# A nanobody against a DUF4259 domain protein

The target is a DUF4259 domain-containing protein from Hymenobacter, possibly one domain of a longer chain. All structures and outcomes here came from prediction, and none was tested experimentally.

Target sequence: MGTWGSGNFDSDDALDYLSDIANPLVEKLMEVVENPELADADEESNHCMAAVEILTMLSQYYSDTRLNPQFVADCRRTVLTQWDETIDELDPDPDYKVARRQVMEQSFDKLLAVVKHWQ

Starting nanobody: QVQLVESGGGLVQAGGSLRLSCAASGFTVSKYFMWWYRQAPGKEREWVAAIEPNTDYTWYADSVKGRFTISRDNAKNTVYLQMNSLKPEDTAVYYCNVMVEQPGGNLEDYWGQGTQVTVSA

Predicted structure:
């Protein structure tokens, strides 16, 4: 009946629930690619990066054809470009700015690698 | 300019071993994910192994776990695939792959020309 083991993700019901949790995160990234101003530094970019991290954590049980390597690369470029254009308005600590950008890059690069492995 | 050159392929009997090399130029291998893929006749290209930047953490497709090992030598800017306990189903052209960021923020996909591995029964 759509259950194949005793693990918490060994059923269709659990994987459907996981997809319900993941879908809004994918949709958020899709909206950002279409509307880059939704990735302004501070609150908006922080939400984007949290979505990237959560999707990476879920990837061992979840896949989605909308998360393909080109889409992730487009997201990465869009978010980093918008963040670069808006971060200085916040007068950031220079060391924080450098370290934060590296974390953002690494997070996108990890998601990209995960998606490449689905294929 | 980015280049990847694979070598080390050949004909080997089942149960044997080969080591593939991917010599890279135009970028630093330790700063990027590096991948091995393979393509058997009549099949789609499939992922085989990956090595992470900085941490050297490694990933493998289920079909090769325990038999294949990806590694890199940063001094030689080279990535390796050690293939042990080879099976006829490992017969394929093996490709090295990287995605490198270009000016403007775009990631571009680079592939070597491939090296043939043939495993006879």
């Amino acid at each position: 009946m759509g259950t194949w083991g005793s693990g918490n993700f060994d059923s269709d019901d659990a994987l459907d629930y996981l997809s319900d949790i993941a879908n809004p995160l994918v949709e958020k990234l899709m909206e950002v690619v279409e509307n880059p101003e939704l990735a302004d530094a501070d609150e908006e970019s922080n939400h984007c990066m949290a979505a990237v991290e959560i999707l990476t954590m879920l990837s061992q049980y979840y896949s989605d054809t909308r998360l393909n390597p080109q889409f992730v690369a487009d997201c990465r470029r869009t978010v980093l470009t918008q963040w670069d254009e808006t971060i200085d308005e916040l007068d950031p600590d220079p060391d924080y700015k450098v370290a934060r950008r590296q974390v953002m890059e690494q997070s996108f690069d990890k998601l990209l690698a995960v998606v490449k492995h689905w294929q | 300019q980015v280049q990847l050159v694979e070598s080390g392929g050949g004909l080997v009997q089942a149960g044997g071993s080969l080591r593939l090399s991917c010599a890279a130029s135009g970028f630093t291998v330790s700063k990027y994910f590096m991948w091995w893929y393979r393509q058997a006749p009549g099949k789609e290209r499939e992922w085989v192994a990956a090595i992470e930047p900085n941490t050297d953490y490694t990933w493998y497709a289920d079909s090769v776990k325990g038999r294949f090992t990806i590694s890199r030598d940063n001094a030689k800017n080279t990535v390796y695939l050690q293939m042990n306990s080879l099976k006829p189903e490992d017969t394929a052209v093996y490709y090295c792959n990287v995605m490198v960021e270009q000016p403007g923020g775009n990631l571009e996909d680079y592939w070597g020309q491939g090296t043939q591995v043939t495993v006879s029964a």

Numbering runs sequentially along each chain, without an antibody scheme. The site was helical and rich in basic side chains. One side included the target's Arg76, Arg77, Leu80, Thr81, Asp84 and Arg101; the other included its Asp109, Lys110, Leu112, Ala113, Lys116 and His117.

The starting nanobody, which served as the first lead, covered the second side mainly with aromatic residues. Its CDR3 reached the first, where Glu101 paired with the target's Arg76 and Asn106 hydrogen-bonded to Arg77. All mutations were in the binder, each design being built on the current lead.

## The CDR loops across the helices

The interface of F33W+A50T+G105W was predicted to be better than the starting one. Binder Gly105 had only grazed the target, whereas Trp105 lay against Arg77, Leu80, Thr81 and Arg101 and hydrogen-bonded to Asp84, with a backbone hydrogen bond to Arg76. Binder Thr50 added a hydrogen bond to His117, and Trp33 kept phenylalanine's contacts with the target's Asp109, Lys110 and Ala113. Covering that bare patch plausibly outweighed the loss of binder Glu52's salt bridge to Lys110, though no mutation was isolated. This became the current lead.

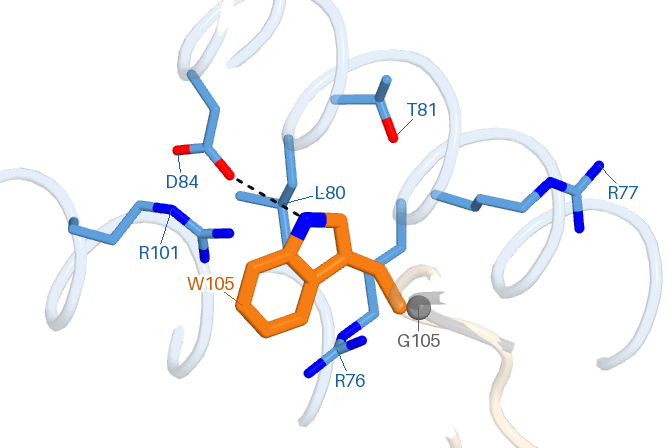
G105W beside target Arg76, Arg77, Leu80, Thr81, Asp84 and Arg101, with the old side chain gray, the new one orange and target residues blue. Only one of the repeated predictions is pictured each time, with dashes for its possible hydrogen bonds; the text counts only contacts that most of the models share.

W33F+T50F+G104A was expected to weaken the complex greatly. Binder Phe50 touched the target's Ala113 but gave up threonine's hydrogen bond to His117, and binder Trp59 also left that histidine. Position 33 kept its partners and Ala104 made little contact. The Glu52 salt bridge returned without rescuing the design, so lost contact with His117 may have mattered more.

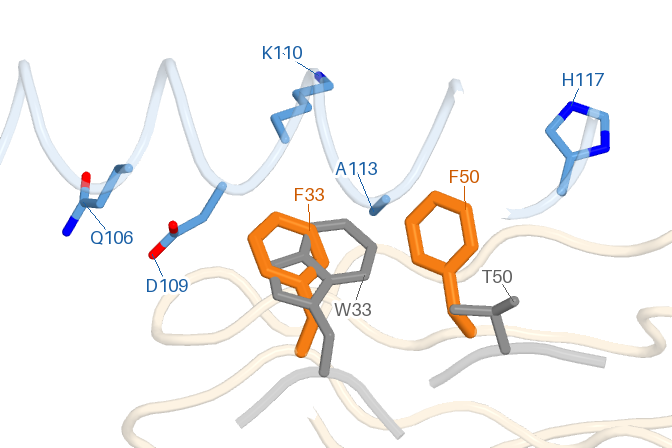
W33F and T50F near target Asp109, Lys110, Ala113 and His117.

With W105G+N106G+L107P, predicted affinity fell far below the current lead's, and no reliable pose emerged. The binder lost Trp105's broad packing, Asn106's hydrogen bond to Arg77 and Leu107's contact with Arg76. Adjacent glycines followed by proline probably also changed the loop's preferred shape.

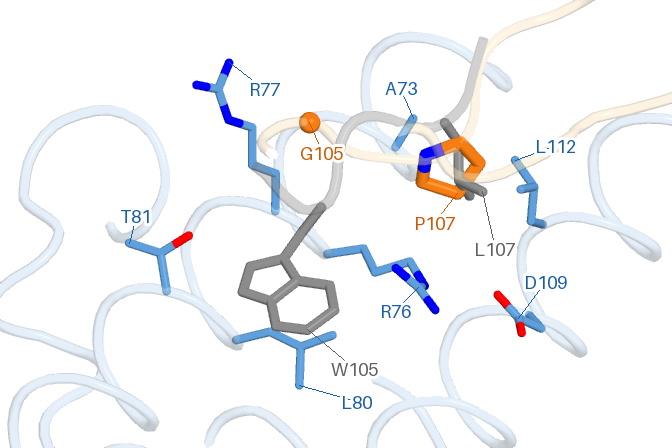
W105G and L107P near target Arg76, Arg77, Leu80 and Thr81.

## The surface around Leu112, Lys116 and His117

W35K+T50H gave a much poorer predicted interface, with no dependable placement on the target. Binder Trp35 had covered Leu112, Ala113 and Lys116, so lysine would replace a broad ring with a positive charge beside the target's own lysine. His50 may also have been too bulky to reproduce threonine's bond to His117.

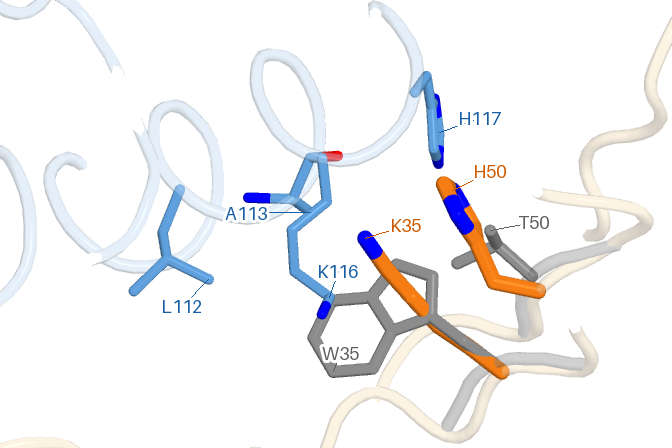
W35K and T50H laid onto the earlier pose, near target Leu112, Ala113, Lys116 and His117.

T50N+M99Y was expected to strengthen the complex. Binder Met99 had touched only Leu112, while Tyr99 reached Lys116 as well, and binder Tyr37 moved its hydrogen bond from that lysine's backbone to its side chain. A ring suits the hydrocarbon stem of lysine, which may explain the gain. Asn50 lost the bond to His117 and binder Trp105 lost its bond to Asp84, so neither appeared essential. Both mutations were carried forward in the current lead.

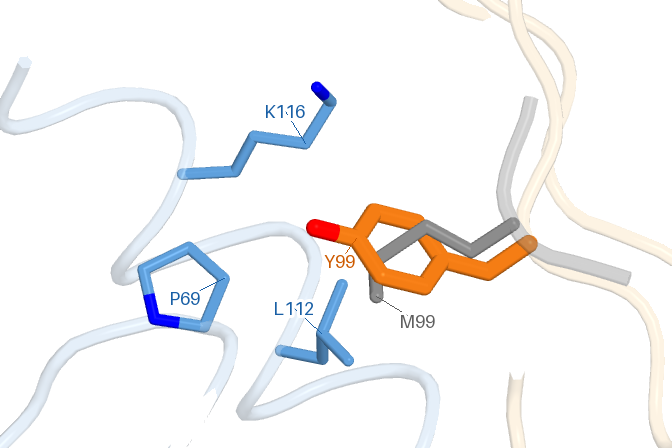
M99Y beside target Pro69, Leu112 and Lys116.

## CDR3 and its neighbours

For G104D+L107S, computed affinity dropped sharply and the pose became uncertain. Binder Leu107 had rested on Arg76, a contact that small, polar serine would struggle to keep. Gly104 had barely met the target, but may have allowed a backbone turn that aspartate disfavored.

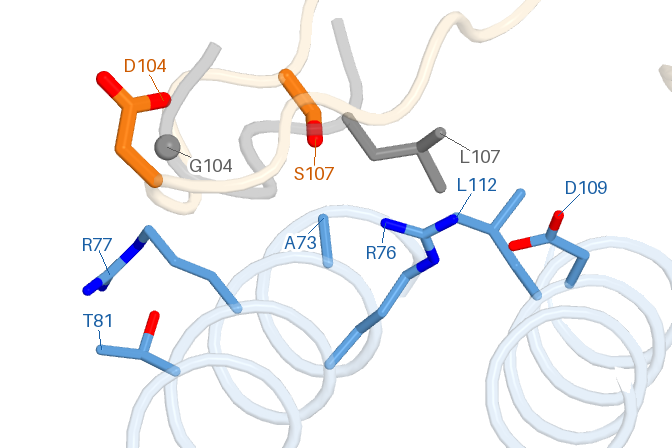
L107S and G104D laid onto the earlier pose, near target Arg76, Arg77 and Thr81.

The modelled interface of Y99L+N106I+L107Y was far worse, and the binder could not be placed with confidence. The mutations removed the ring against the target's Leu112 and Lys116, the polar group near Arg77 and the leucine on Arg76. Extra hydrophobic bulk at binder positions 106 and 107 evidently did not compensate.

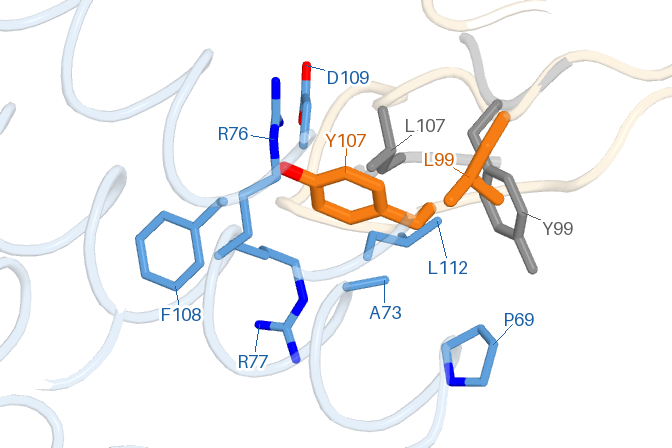
L107Y and Y99L laid onto the earlier pose, near target Pro69, Arg76 and Leu112.

Y99Q+G104S was predicted to weaken the complex severely, again without a trustworthy pose. Glutamine would offer the target's Leu112 and Lys116 less nonpolar surface than tyrosine had. Serine was also another replacement of binder Gly104 to accompany a large loss, consistent with a need for backbone freedom there.

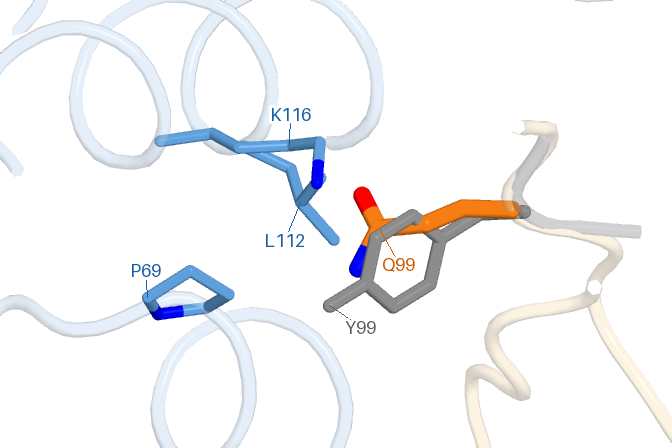
Y99Q laid onto the earlier pose, beside target Pro69, Leu112 and Lys116.

W33F+W105G lowered predicted affinity relative to the current lead. Binder Phe33 kept the same partners, but Gly105 only brushed Arg76 and Arg77, leaving Leu80 and Thr81 uncovered. Binder Trp35 also lost Leu112 while gaining a hydrogen bond to His117. The emptied patch was the likelier cause, although the smaller ring at 33 could have contributed.

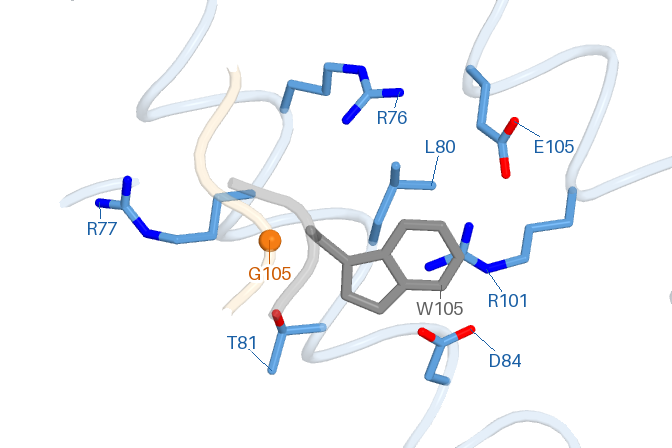
W105G beside target Arg76, Arg77, Leu80 and Thr81.

E52S+Y99F+W105N produced a predicted interface about equal to that of the current lead, which was retained. Binder position 52 had no lasting contact before or after, and Phe99 still covered Leu112 and Lys116, suggesting that tyrosine's hydroxyl was dispensable. Asn105 packed on Arg77 and Leu80 and hydrogen-bonded to the target's Thr81, Asp84 and Arg101. This partly polar patch apparently accepted hydrogen bonds in place of aromatic bulk.

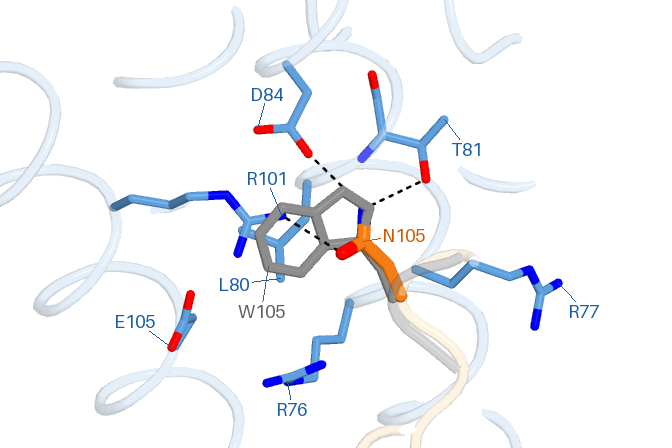
W105N beside target Arg77, Leu80, Thr81, Asp84 and Arg101.

## The aromatic face and the arginine patch

W35Y+N50A was expected to make the complex weaker. Binder Tyr35 kept Ala113 and Lys116 but no longer reached Leu112, and position 50 remained at the margin of the interface. Binder Trp59 regained His117 and Trp105 regained its bond to Asp84, yet the design still lost ground, possibly because the smaller ring covered less nonpolar surface.

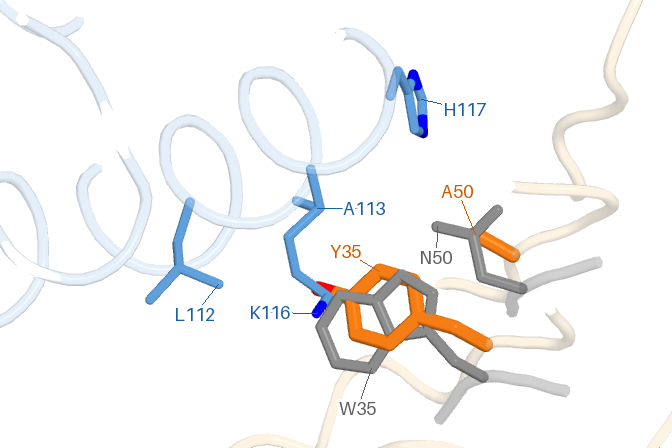
W35Y and N50A near target Leu112, Ala113, Lys116 and His117.

For W33Y+N97F+W105H, modelled affinity decreased steeply. Binder Phe97 replaced asparagine's hydrogen bond to Lys116 with simple packing, and Trp35 lost Leu112. Tyr33 kept its partners, while His105 made packing and polar contacts resembling those of the tolerated Asn105. That pointed toward position 97, where a ring may have crowded Trp35 and deprived the lysine of a polar partner.

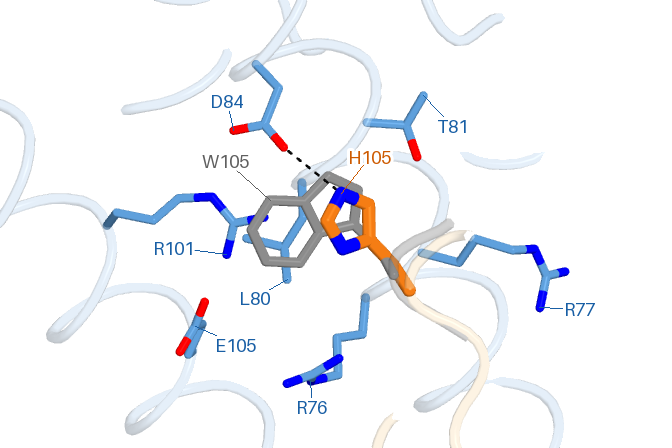
W105H beside target Arg77, Leu80, Thr81, Asp84 and Arg101.

The interface predicted for E101W+W105I+N106Q was far inferior, with no settled pose. Binder Glu101 had formed a salt bridge to Arg76, despite sitting near the target's like-charged Glu105, and tryptophan could not replace that pairing. Changes to the neighbours of Arg77 at binder positions 105 and 106 left the cause ambiguous.

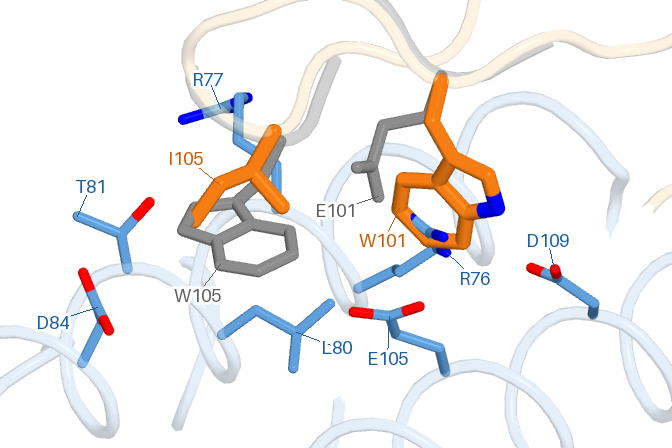
W105I and E101W laid onto the earlier pose, near target Arg76, Arg77, Leu80 and Glu105.

W105L+D109E was predicted to strengthen the complex. Binder Asp109 had made no persistent contact, but glutamate, longer by a methylene, formed a salt bridge with the target's Lys116. Leu105 kept the packing on Arg77, Leu80 and Thr81 while releasing the target's Arg101 and Glu105. The new charge pair was a plausible source of the gain, with leucine sufficient for the patch, although neither was tested alone. This design became the current lead.

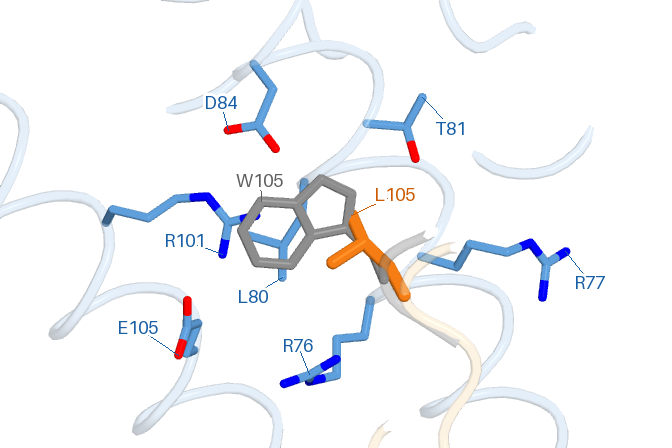
W105L beside target Arg77, Leu80, Thr81, Arg101 and Glu105.

## The partners of Arg76 and Lys116

E101A+L107I reduced predicted affinity drastically and left no credible pose. Both binder positions had engaged the target's Arg76. Alanine removed the counter-charge, and isoleucine, which branches closer to the backbone, may have fitted the arginine's stem less well than leucine.

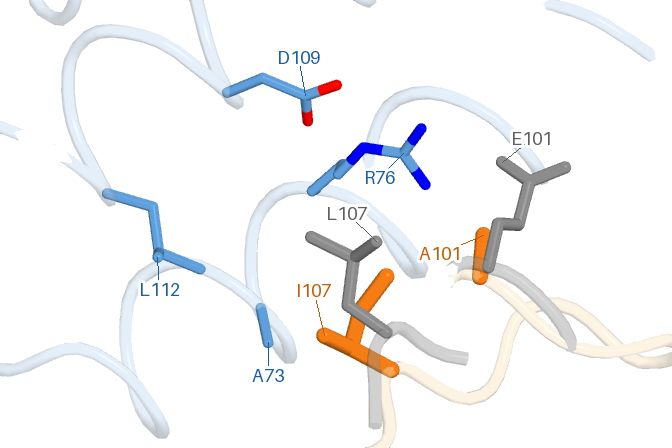
L107I and E101A laid onto the earlier pose, near target Ala73, Arg76, Asp109 and Leu112.

Y99F+L107A had a much worse predicted interface, and its placement was unresolved. Binder Phe99 had earlier preserved the contacts with Leu112 and Lys116, albeit alongside other mutations. Suspicion therefore fell on Ala107, probably too short to pack on Arg76.

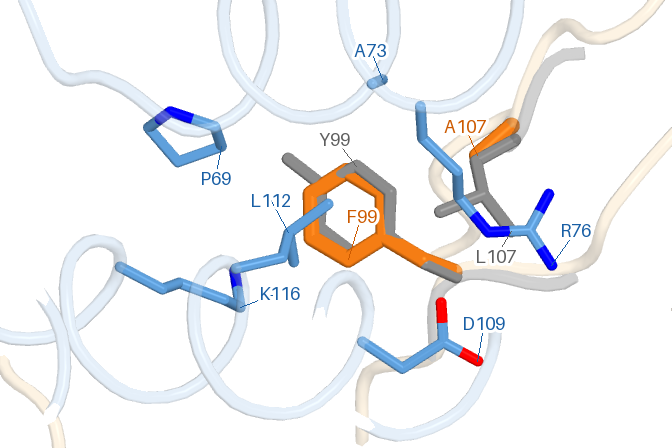
Y99F and L107A laid onto the earlier pose, near target Arg76, Leu112 and Lys116.

W35Q+N97Q was expected to loosen the complex. In the current lead, binder Trp35 covered Leu112, Ala113 and Lys116 and hydrogen-bonded to His117, while Asn97 hydrogen-bonded to Lys116. Both glutamines made only glancing contact. Binder Tyr37 shifted its bond to the lysine's backbone and Trp111 packed on the lysine, apparently without making up the loss.

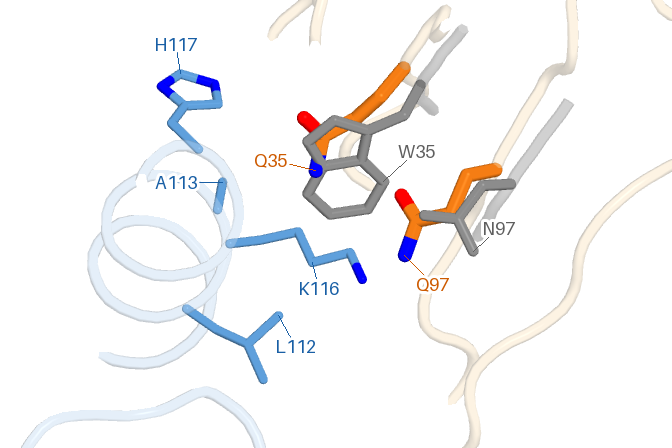
W35Q and N97Q near target Leu112, Ala113, Lys116 and His117.

With E101W+N106Y, computed affinity was far lower and no convincing pose remained. The binder gave up both its salt bridge to Arg76 and Asn106's hydrogen bond to Arg77. Aromatic rings can stack on arginine, but here they seemed poor substitutes for those polar partners.

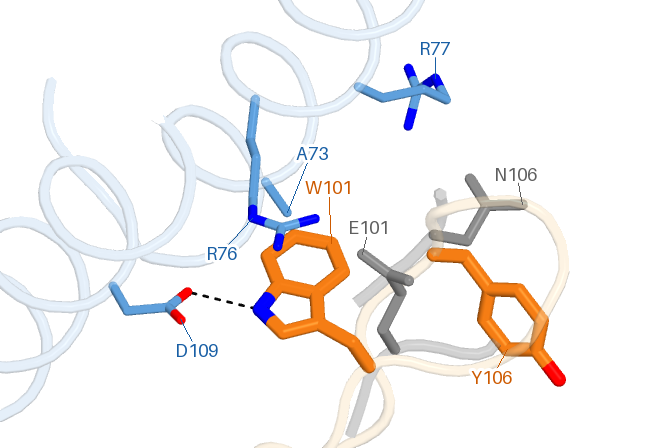
E101W and N106Y laid onto the earlier pose, near target Arg76 and Arg77.

The interface of W33Y+L107V was predicted to be worse than the current lead's. Binder Tyr33 still met the target's Asp109, Lys110 and Ala113, Val107 still met Arg76, and Tyr99 gained Pro69. These contacts did not explain the decline, though both new side chains were smaller.

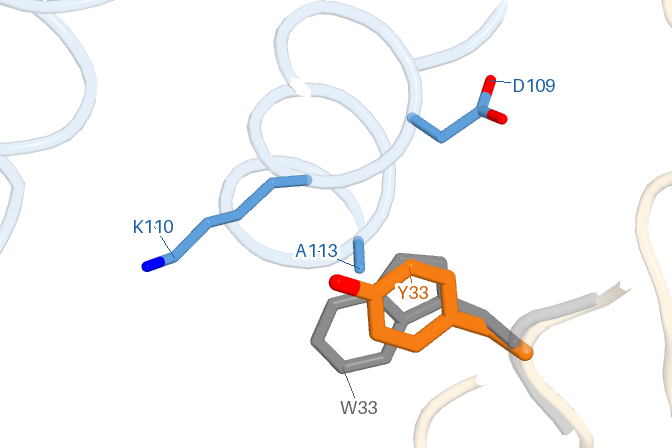
W33Y beside target Asp109, Lys110 and Ala113.

## What the predictions favor

The best design was the lead produced by W105L+D109E, differing from the start by F33W+A50N+M99Y+G105L+D109E. It had a confidently modelled interface and was predicted to bind far better than the starting nanobody.

Final nanobody: QVQLVESGGGLVQAGGSLRLSCAASGFTVSKYWMWWYRQAPGKEREWVANIEPNTDYTWYADSVKGRFTISRDNAKNTVYLQMNSLKPEDTAVYYCNVYVEQPGLNLEEYWGQGTQVTVSA

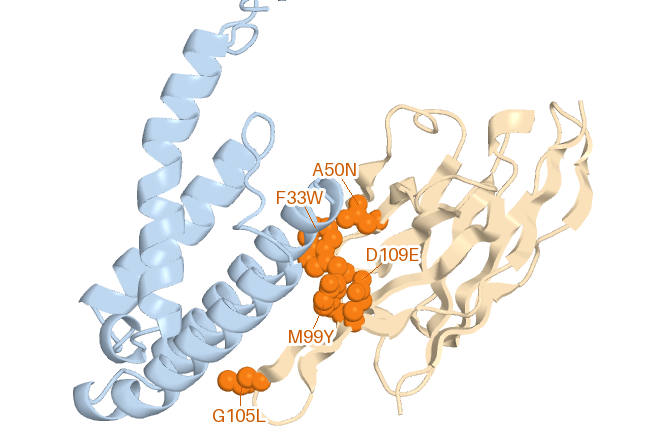
The final complex, with the target pale blue, the binder pale orange and side chains that differ from the start as orange spheres.

The predictions favored surrounding the target's Lys116 with both rings and polar partners. Binder Trp35 and an aromatic residue at 99 covered its stem and Leu112, Tyr37 and Asn97 supplied hydrogen bonds, and Glu109 supplied the opposite charge. Nearby, Trp33 lay over the target's Asp109, Lys110 and Ala113, while Trp35, Trp47 and Asn50 hydrogen-bonded to His117 in the final model.

On the other side, they favored binder Glu101 and Leu107 against Arg76, Asn106 toward Arg77, and glycine at 104. Position 105 was best occupied by a side chain reaching Arg77, Leu80 and Thr81, with leucine, tryptophan and asparagine all appearing in competitive designs.

The changes to avoid, by these predictions, were removing the acid at binder position 101, replacing Gly104, Asn106 or Leu107, shrinking Trp33 or Trp35, and enlarging Asn97. Every such design fared worse, but because mutations always came in combination, each individual preference remained an inference.